The target was an antitoxin Xre/MbcA/ParS-like toxin-binding domain-containing protein from a gammaproteobacterium, possibly shown here as a single domain: MLHTNNALINNRQSALTEAERKQQTQLIMQLFAHWRLNYKQQAIVLGLSANTETSIYLYKCGKRYLPEYRDIQDRIKHLLTIHKYLRRAYSSNKELAYRWIVTPNTDFNLCSPFDVIDQEGHMGLVKIRHYLEANQFT
The binder was a minibinder of 89 residues, and it started as: MKKFDEKVEELLKAFSSVLSPEIRKEFRAFFNYLSKSEKKKNSIKEKKLFFQLFVAEVIKKNGMKPDPKLVSSFNKLYSEFLAILKEEE

Computed backbone of the complex, before any changes:
């Protein structure tokens, strides 16, 4: 008797090649360096809970790739979307785009967007993305 | 007919309940910075980022607490200044 593997579910959950995982990890670590996040802050944004500085170090040096599970992959998609919106909003000055995430924001009572993510977790990240979406054409 | 500088001073006086004379002087200097011809060309988003850095510095420098009502008043003041700046153009 033959059993068909459920490739549809597996493809959806782990579609990245090794080269794509390496590129994703490099891109996210470069983004965090541009945003001037320290290792603890990077772990918070990614939702890491244990051995966080060790994991960040290994991602940065290329000895480990970002995990493939849904929560972190969804966070990565949000981060890349946020980066896209920021580069669009500050297209004439990419340094302003890179400084935004740690800059006090008067719409968040002088909390930075990073502080919102720290306080609200994954939903804070979604909130920041939606904030930029609402303002992308102003 | 009111001139730009007169409109800005009237605006600052209208917010004197949240602007001490020292803070009003700082806002005046910042608004003058934003009104210079090369700075007028900055986008609304760039100006907003500069304003947010300025507000954070004012609050830190003057030992203030970031109270939501205070920050909201500063946002309203800034929005009204942008309207004055747009009319000059």
């Amino acid at each position: 008797m033959l059993h068909t593997n459920n490739a549809l579910i597996n493809n959806r959950q782990s579609a990245l090649t090794e080269a794509e995982r390496k590129q994703q990890t490099q891109l996210i670590m470069q983004l965090f360096a541009h945003w001037r996040l320290n290792y603890k802050q990077q772990a918070i944004v990614l939702g890491l809970s244990a051995n966080t500085e060790t994991s960040i170090y290994l991602y940065k040096c290329g000895k480990r790739y970002l995990p493939e599970y849904r929560d972190i992959q969804d966070r990565i998609k949000h981060l890349l979307t946020i980066h896209k919106y920021l580069r669009r909003a500050y297209s004439s000055n990419k340094e302003l785009a890179y400084r935004w995430i740690v800059t006090p924001n008067t719409d968040f009572n002088l909390c930075s967007p990073f502080d919102v993510i720290d306080q609200e977790g994954h939903m804070g990240l979604v909130k920041i993305r939606h904030y930029l979406e609402a303002n992308q054409f102003t | 007919m009111k001139k730009f500088d007169e409109k800005v001073e009237e605006l600052l006086k209208a917010f004197s309940s949240v602007l001490s004379p020292e803070i009003r002087k700082e806002f005046r200097a910042f608004f003058n910075y934003l009104s210079k011809s090369e700075k007028k060309k900055n986008s609304i988003k760039e100006k907003k980022l500069f304003f947010q850095l300025f507000v954070a510095e004012v609050i830190k420098k003057n030992g203030m607490k970031p109270d939501p009502k205070l920050v909201s008043s500063f946002n309203k003041l800034y929005s009204e200044f942008l309207a004055i700046l747009k009319e000059e153009e």

The site combined two surfaces. Helical residues A89, L96, R99 and W100, with Y90 beside them, offered a largely greasy and aromatic patch, and N135 and Q136 lay at its edge. A loop from T103 to L110 offered polar groups, the acidic D107, and the greasy P104 and L110. The binder met both mainly through its helix 4, supported by helix 5 and the loop between them.

Every structure and outcome here was computed, and no experiment has yet checked any of them. Each step was compared with the parent, the best design so far, and its substitutions were kept only if they came out ahead.

The first step paired L49Q, in helix 4, with P68G, at helix 5. L49 had packed on the target's Y90, L96 and T103, and P68 on its N109. Computed binding went down. Q49 hydrogen-bonded to Y90 and to the backbone of L96, and it packed on Y90, L96 and W100, while G68 hardly met N109. Glycine's lack of a side chain probably explains that weaker contact, but the pair cannot be separated.

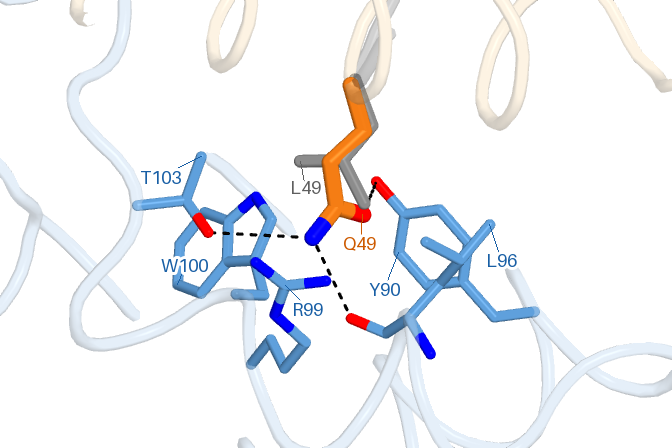
Close-up of L49Q near the target's Y90, L96, R99, W100 and T103, with the old side chain gray, the new one orange and the target's residues blue. These views use one predicted model apiece and draw its polar contacts as dashes; the text follows the consensus of the predictions, so the two can differ.

Next came E46D, also in helix 4. E46 had packed on the target's Y90 and L96 and hydrogen-bonded to S92. The substitution was predicted to be harmful. D46 kept only the packing on L96, probably because aspartate carries the same charge on a shorter side chain.

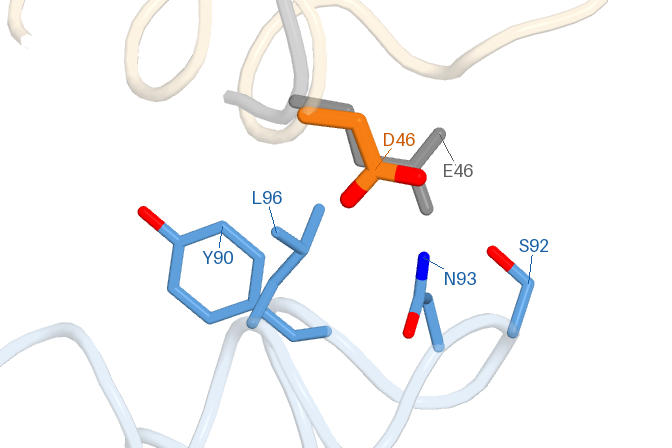
Close-up of E46D near the target's Y90, S92, N93 and L96.

Q52I changed a residue facing the target's loop. Q52 had packed on N105 and T106 and hydrogen-bonded to T106, both side chain and backbone. Predicted affinity decreased sharply, and the model could no longer place the binder dependably, so no new contacts could be read. Isoleucine cannot form side-chain hydrogen bonds, which likely left the polar loop unsatisfied.

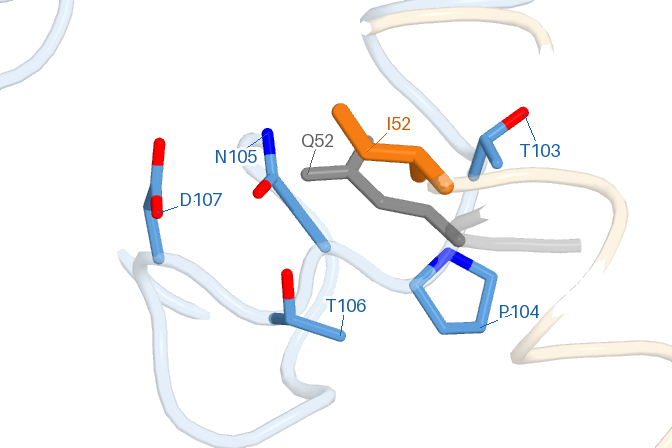
Close-up of Q52I near the target's T103, P104, N105, T106 and D107.

S43M fell in the loop just before helix 4, where S43 had made no steady contact with the target. It came out far behind the parent in the prediction. M43 made no steady contact either, although nearby K45 lost its hydrogen bond to the backbone of the target's T138. That single loss hardly accounts for so large a drop.

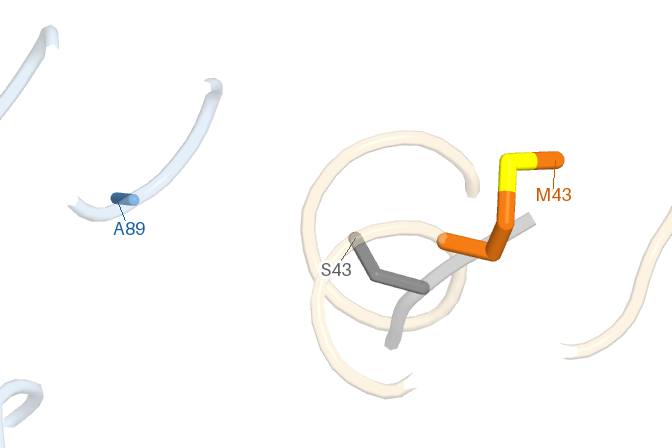
Close-up of S43M near the target's A89.

L53M swapped one greasy side chain for another in helix 4, where L53 had packed on the target's T103. The substitution was predicted to be helpful, and M53 joined the parent. It packed on R99 as well as T103, plausibly because methionine is longer and more flexible.

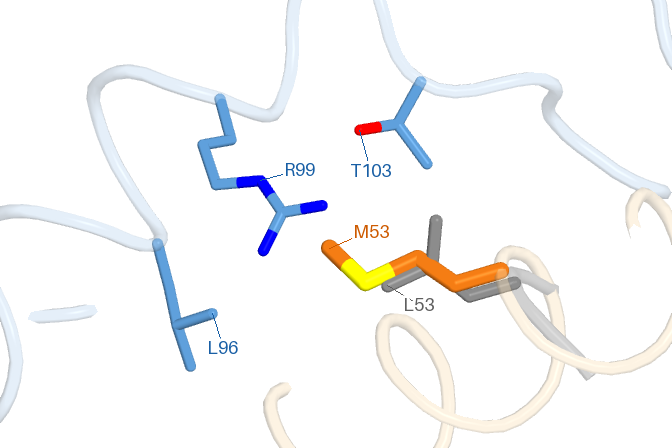
Close-up of L53M near the target's L96, R99 and T103.

F50M placed methionine at another helix 4 position, where F50 had packed on the target's L96. This time computed binding went down. M50 still packed on L96, and binder residues L49 and M53 gained contacts with W100 and L96 respectively, but the backbone hydrogen bond from P66 to N109 disappeared. Losing the aromatic ring may have mattered, though the contacts do not settle it.

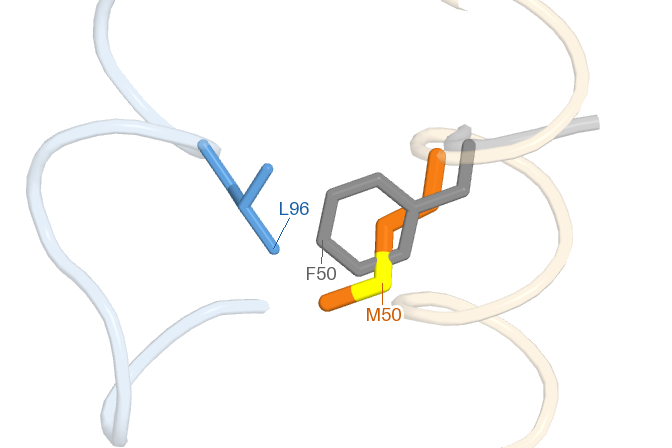
Close-up of F50M near the target's L96.

F51N replaced an aromatic ring with a small amide. F51 had only lightly touched the target's T106. The prediction put the variant far behind the parent, again without a dependable pose to read. The likely reason is the loss of a large greasy side chain, which could matter beyond its slight contact with the target.

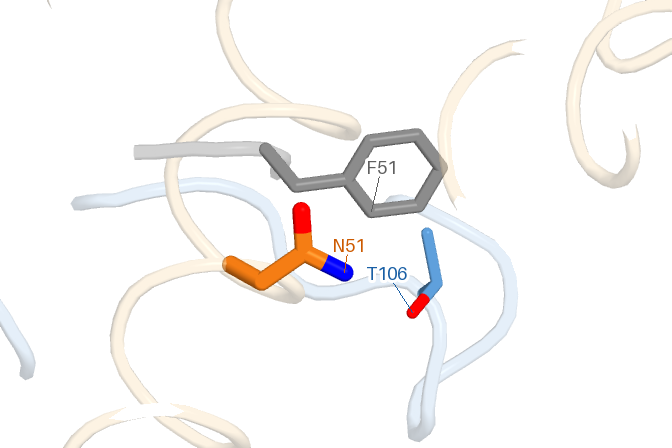
Close-up of F51N near the target's T106.

V55F went the other way, adding a ring where V55 had packed on the target's L110. It was predicted to be harmful. F55 still packed on L110, and L49 and M53 gained contacts with W100 and L96, but K45 lost its packing on A89 and Y90, and I59 its packing on L110. The added bulk may have disturbed these neighbors.

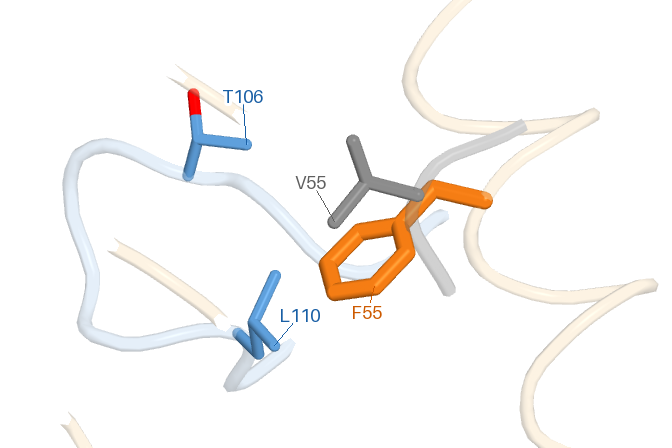
Close-up of V55F near the target's T106 and L110.

L49F returned to position 49 with an aromatic side chain. In the parent, L49 packed on the target's Y90, L96 and T103. The variant came out ahead in the prediction, and F49 was carried forward. It kept those three contacts and added R99 and W100. F51 and V55 now packed on T106, and P68 on N109, while E46 lost Y90 and P66 its backbone hydrogen bond to N109. A broad aromatic ring probably suits this greasy, aromatic patch.

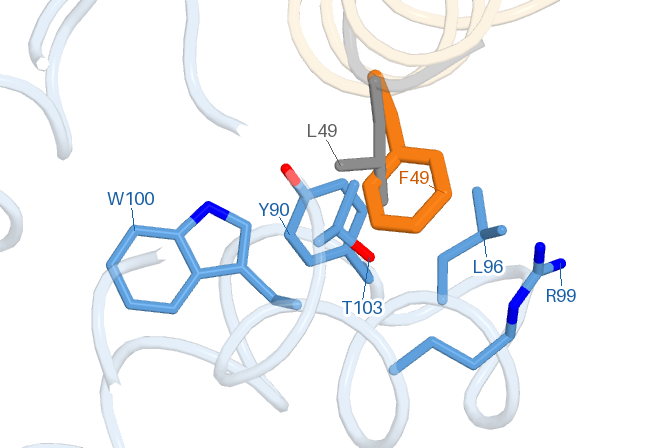
Close-up of L49F near the target's Y90, L96, R99, W100 and T103.

F49N then put a small polar side chain in place of the new ring, which packed on the target's Y90, L96, R99, W100 and T103. Predicted affinity decreased sharply. N49 made only faint contact with L96 and T103, and K45 lost its packing on Q136. Asparagine is probably too small and too polar to cover the patch.

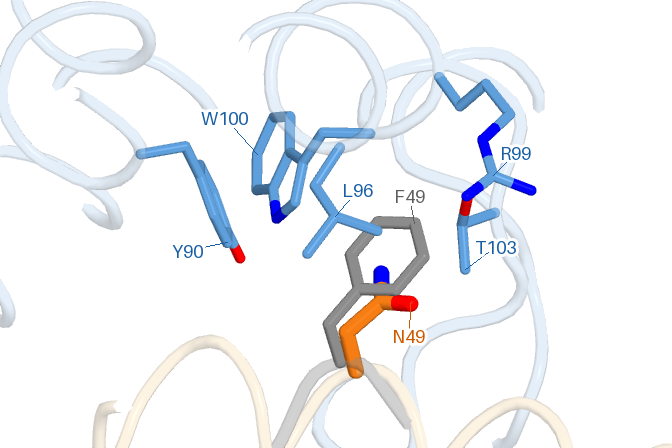
Close-up of F49N near the target's Y90, L96, R99, W100 and T103.

A56K put a long, charged side chain in helix 4, where A56 had packed on the target's P104. Computed binding went down by a wide margin. K56 still packed on P104, E46 gained a hydrogen bond to S92, and Q52 gained one to the backbone of P104, while F50 lost its packing on L96. The contacts explain little of this, although added size and charge may fit poorly here.

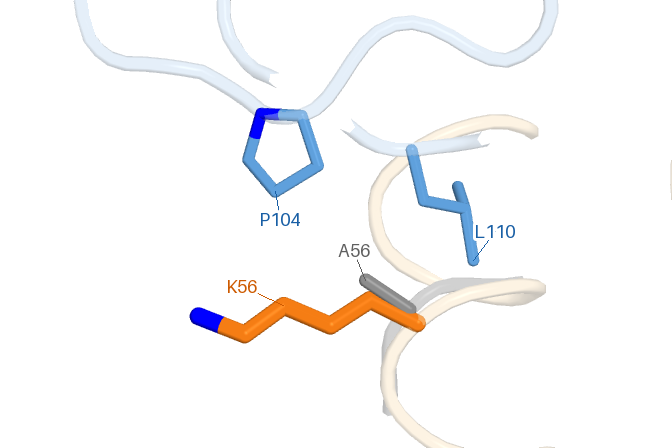
Close-up of A56K near the target's P104 and L110.

A56Y and I59M were made together. A56 had packed on the target's P104, and I59 on its L110. The pair was predicted to be strongly harmful. Y56 reached both P104 and L110, but M59 made no steady contact. E46 gained packing on Y90 and hydrogen bonds to the backbones of S91 and S92, whereas K45 lost A89, Q136 and its hydrogen bond to the backbone of T138. Bulk at position 56 may have shifted the fit, but neither substitution can be blamed alone.

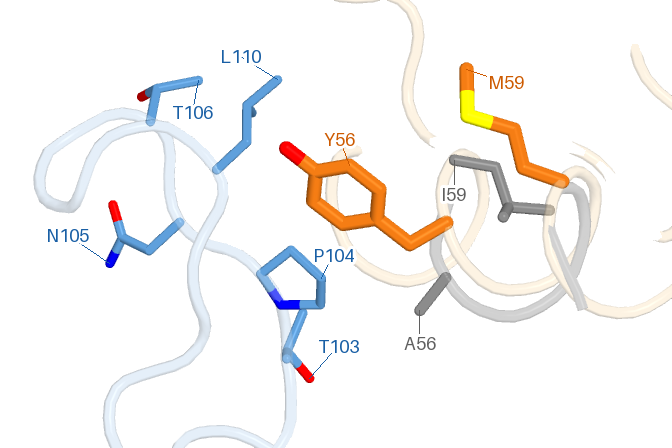
Close-up of A56Y and I59M, with the old binder laid onto the new pose, near the target's T103, P104, N105, T106 and L110.

F49Q was joined by P68Q. F49 had packed on the target's Y90, L96, R99, W100 and T103, and P68 on its N109. The pair fell far behind the parent in the prediction. Q49 hydrogen-bonded to Y90 and the backbone of L96 but no longer packed on R99 or T103, and Q68 scarcely met N109. E46 regained Y90 and S92, K45 lost Q136, and F51 and V55 lost T106. Hydrogen bonds probably did not repay the lost aromatic packing, though P68Q may have contributed.

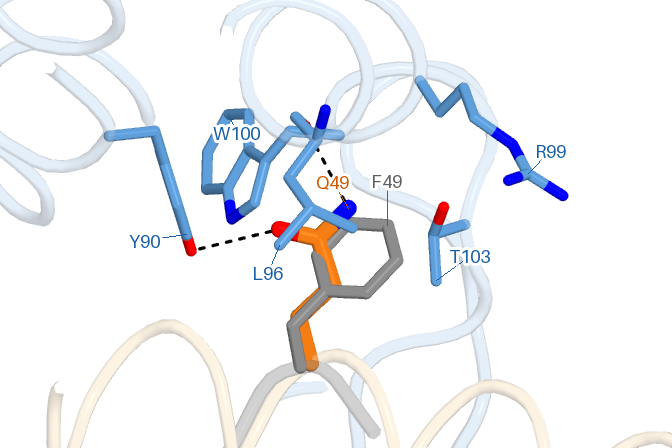
Close-up of F49Q near the target's Y90, L96, R99, W100 and T103.

S43E and K45T came as a pair. S43 had no steady contact, while K45 packed on the target's A89, Y90 and Q136 and hydrogen-bonded to the backbones of N135 and T138. The pair was predicted to be harmless, about level with the parent, and was not carried forward. E43 hydrogen-bonded to S91, T45 kept A89 and Y90 and hydrogen-bonded to the backbone of A89, and E46 regained S92. These new polar contacts may have offset those lost with lysine.

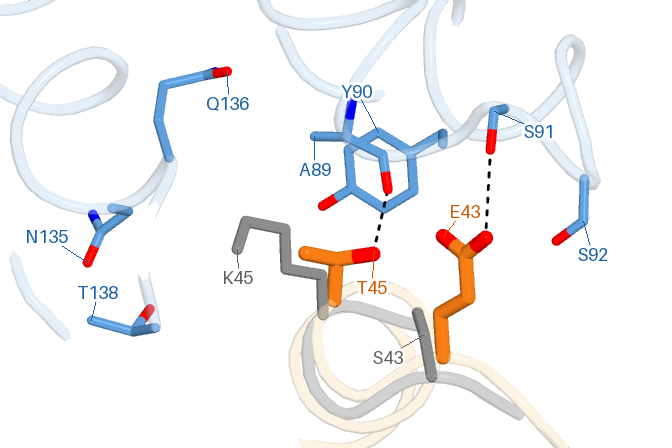
Close-up of K45T and S43E near the target's A89, Y90, S91, S92, N135, Q136 and T138.

F74L changed a helix 5 residue with no steady target contact. Computed binding stayed about the same, so the parent kept F74. L74 made no steady contact either, while K45 lost Q136 and F51 lost T106. Both side chains are greasy, which may be why the exchange was tolerated.

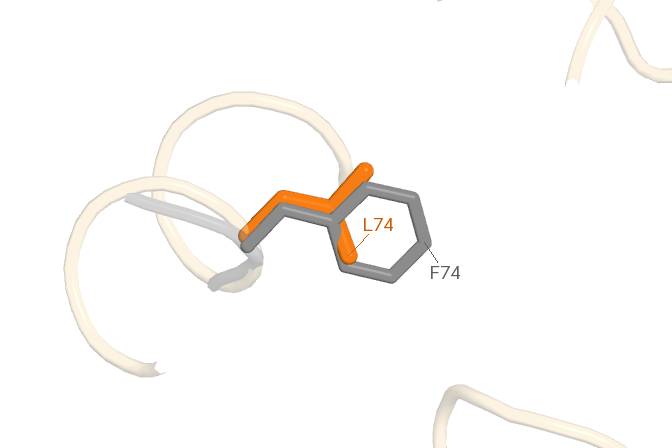
Close-up of F74L, with no target residue close enough to be drawn.

Q52N and N75Q shortened one amide and lengthened another. Q52 packed on the target's N105 and T106, and both Q52 and N75 hydrogen-bonded to T106, side chain and backbone. Predicted affinity increased, and both substitutions entered the parent. N52 kept its hydrogen bonds and N105 but lost its packing on T106. Q75 kept its hydrogen bonds, added one to D107 and packed on T106, plausibly through its greater length. The gain belongs to the pair.

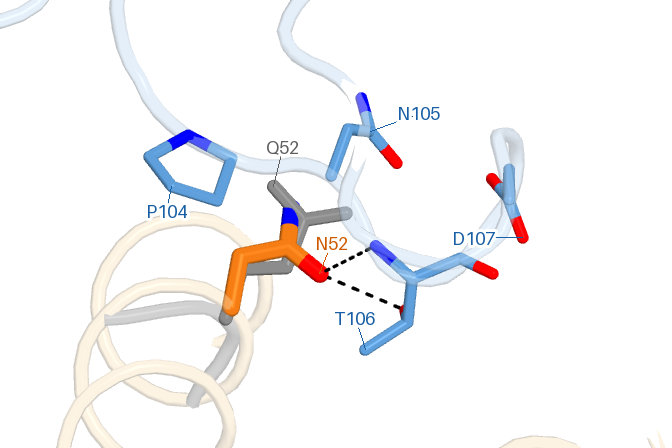
Close-up of Q52N near the target's P104, N105, T106 and D107.

That parent was the best design overall. It carried L49F, Q52N, L53M and N75Q, and its computed binding was far ahead of the starting design's: MKKFDEKVEELLKAFSSVLSPEIRKEFRAFFNYLSKSEKKKNSIKEKKFFFNMFVAEVIKKNGMKPDPKLVSSFQKLYSEFLAILKEEE

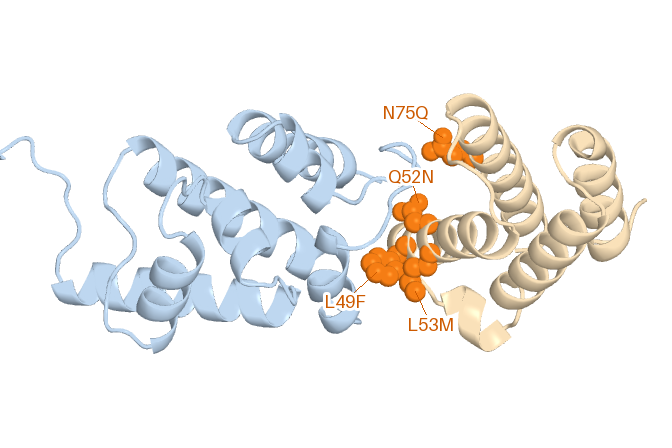
The whole final complex, with the target pale blue, the binder pale orange and the side chains that differ from the start shown as orange spheres.

In these predictions, the target wanted a greasy helix 4 face with polar partners around it. Position 49 carried the patch around Y90, L96 and W100: phenylalanine was favored over leucine, and asparagine did badly. Glutamine also trailed, but only alongside changes at P68, so keeping that proline is a cautious choice. Phenylalanine was favored at 50 over methionine and at 51 over asparagine, and methionine at 53 over leucine.

Near P104 and L110, the predictions favored restraint: valine over phenylalanine at 55, and small alanine over lysine at 56, where tyrosine also did badly but was tested only with I59M. Facing T106 and D107, positions 52 and 75 called for amides. Isoleucine at 52 was strongly disfavored, while the asparagine and glutamine now at 52 and 75 were supported only as a pair.

At the edge, glutamate was favored over aspartate at 46. Lysine at 45 made useful contacts but may be replaceable, since K45T was harmless alongside S43E. Methionine at 43 is best avoided, for reasons the contacts leave open. K48, which formed a salt bridge with D107, and V71, which packed on T106 and L110, were never varied, so their value rests on contacts alone.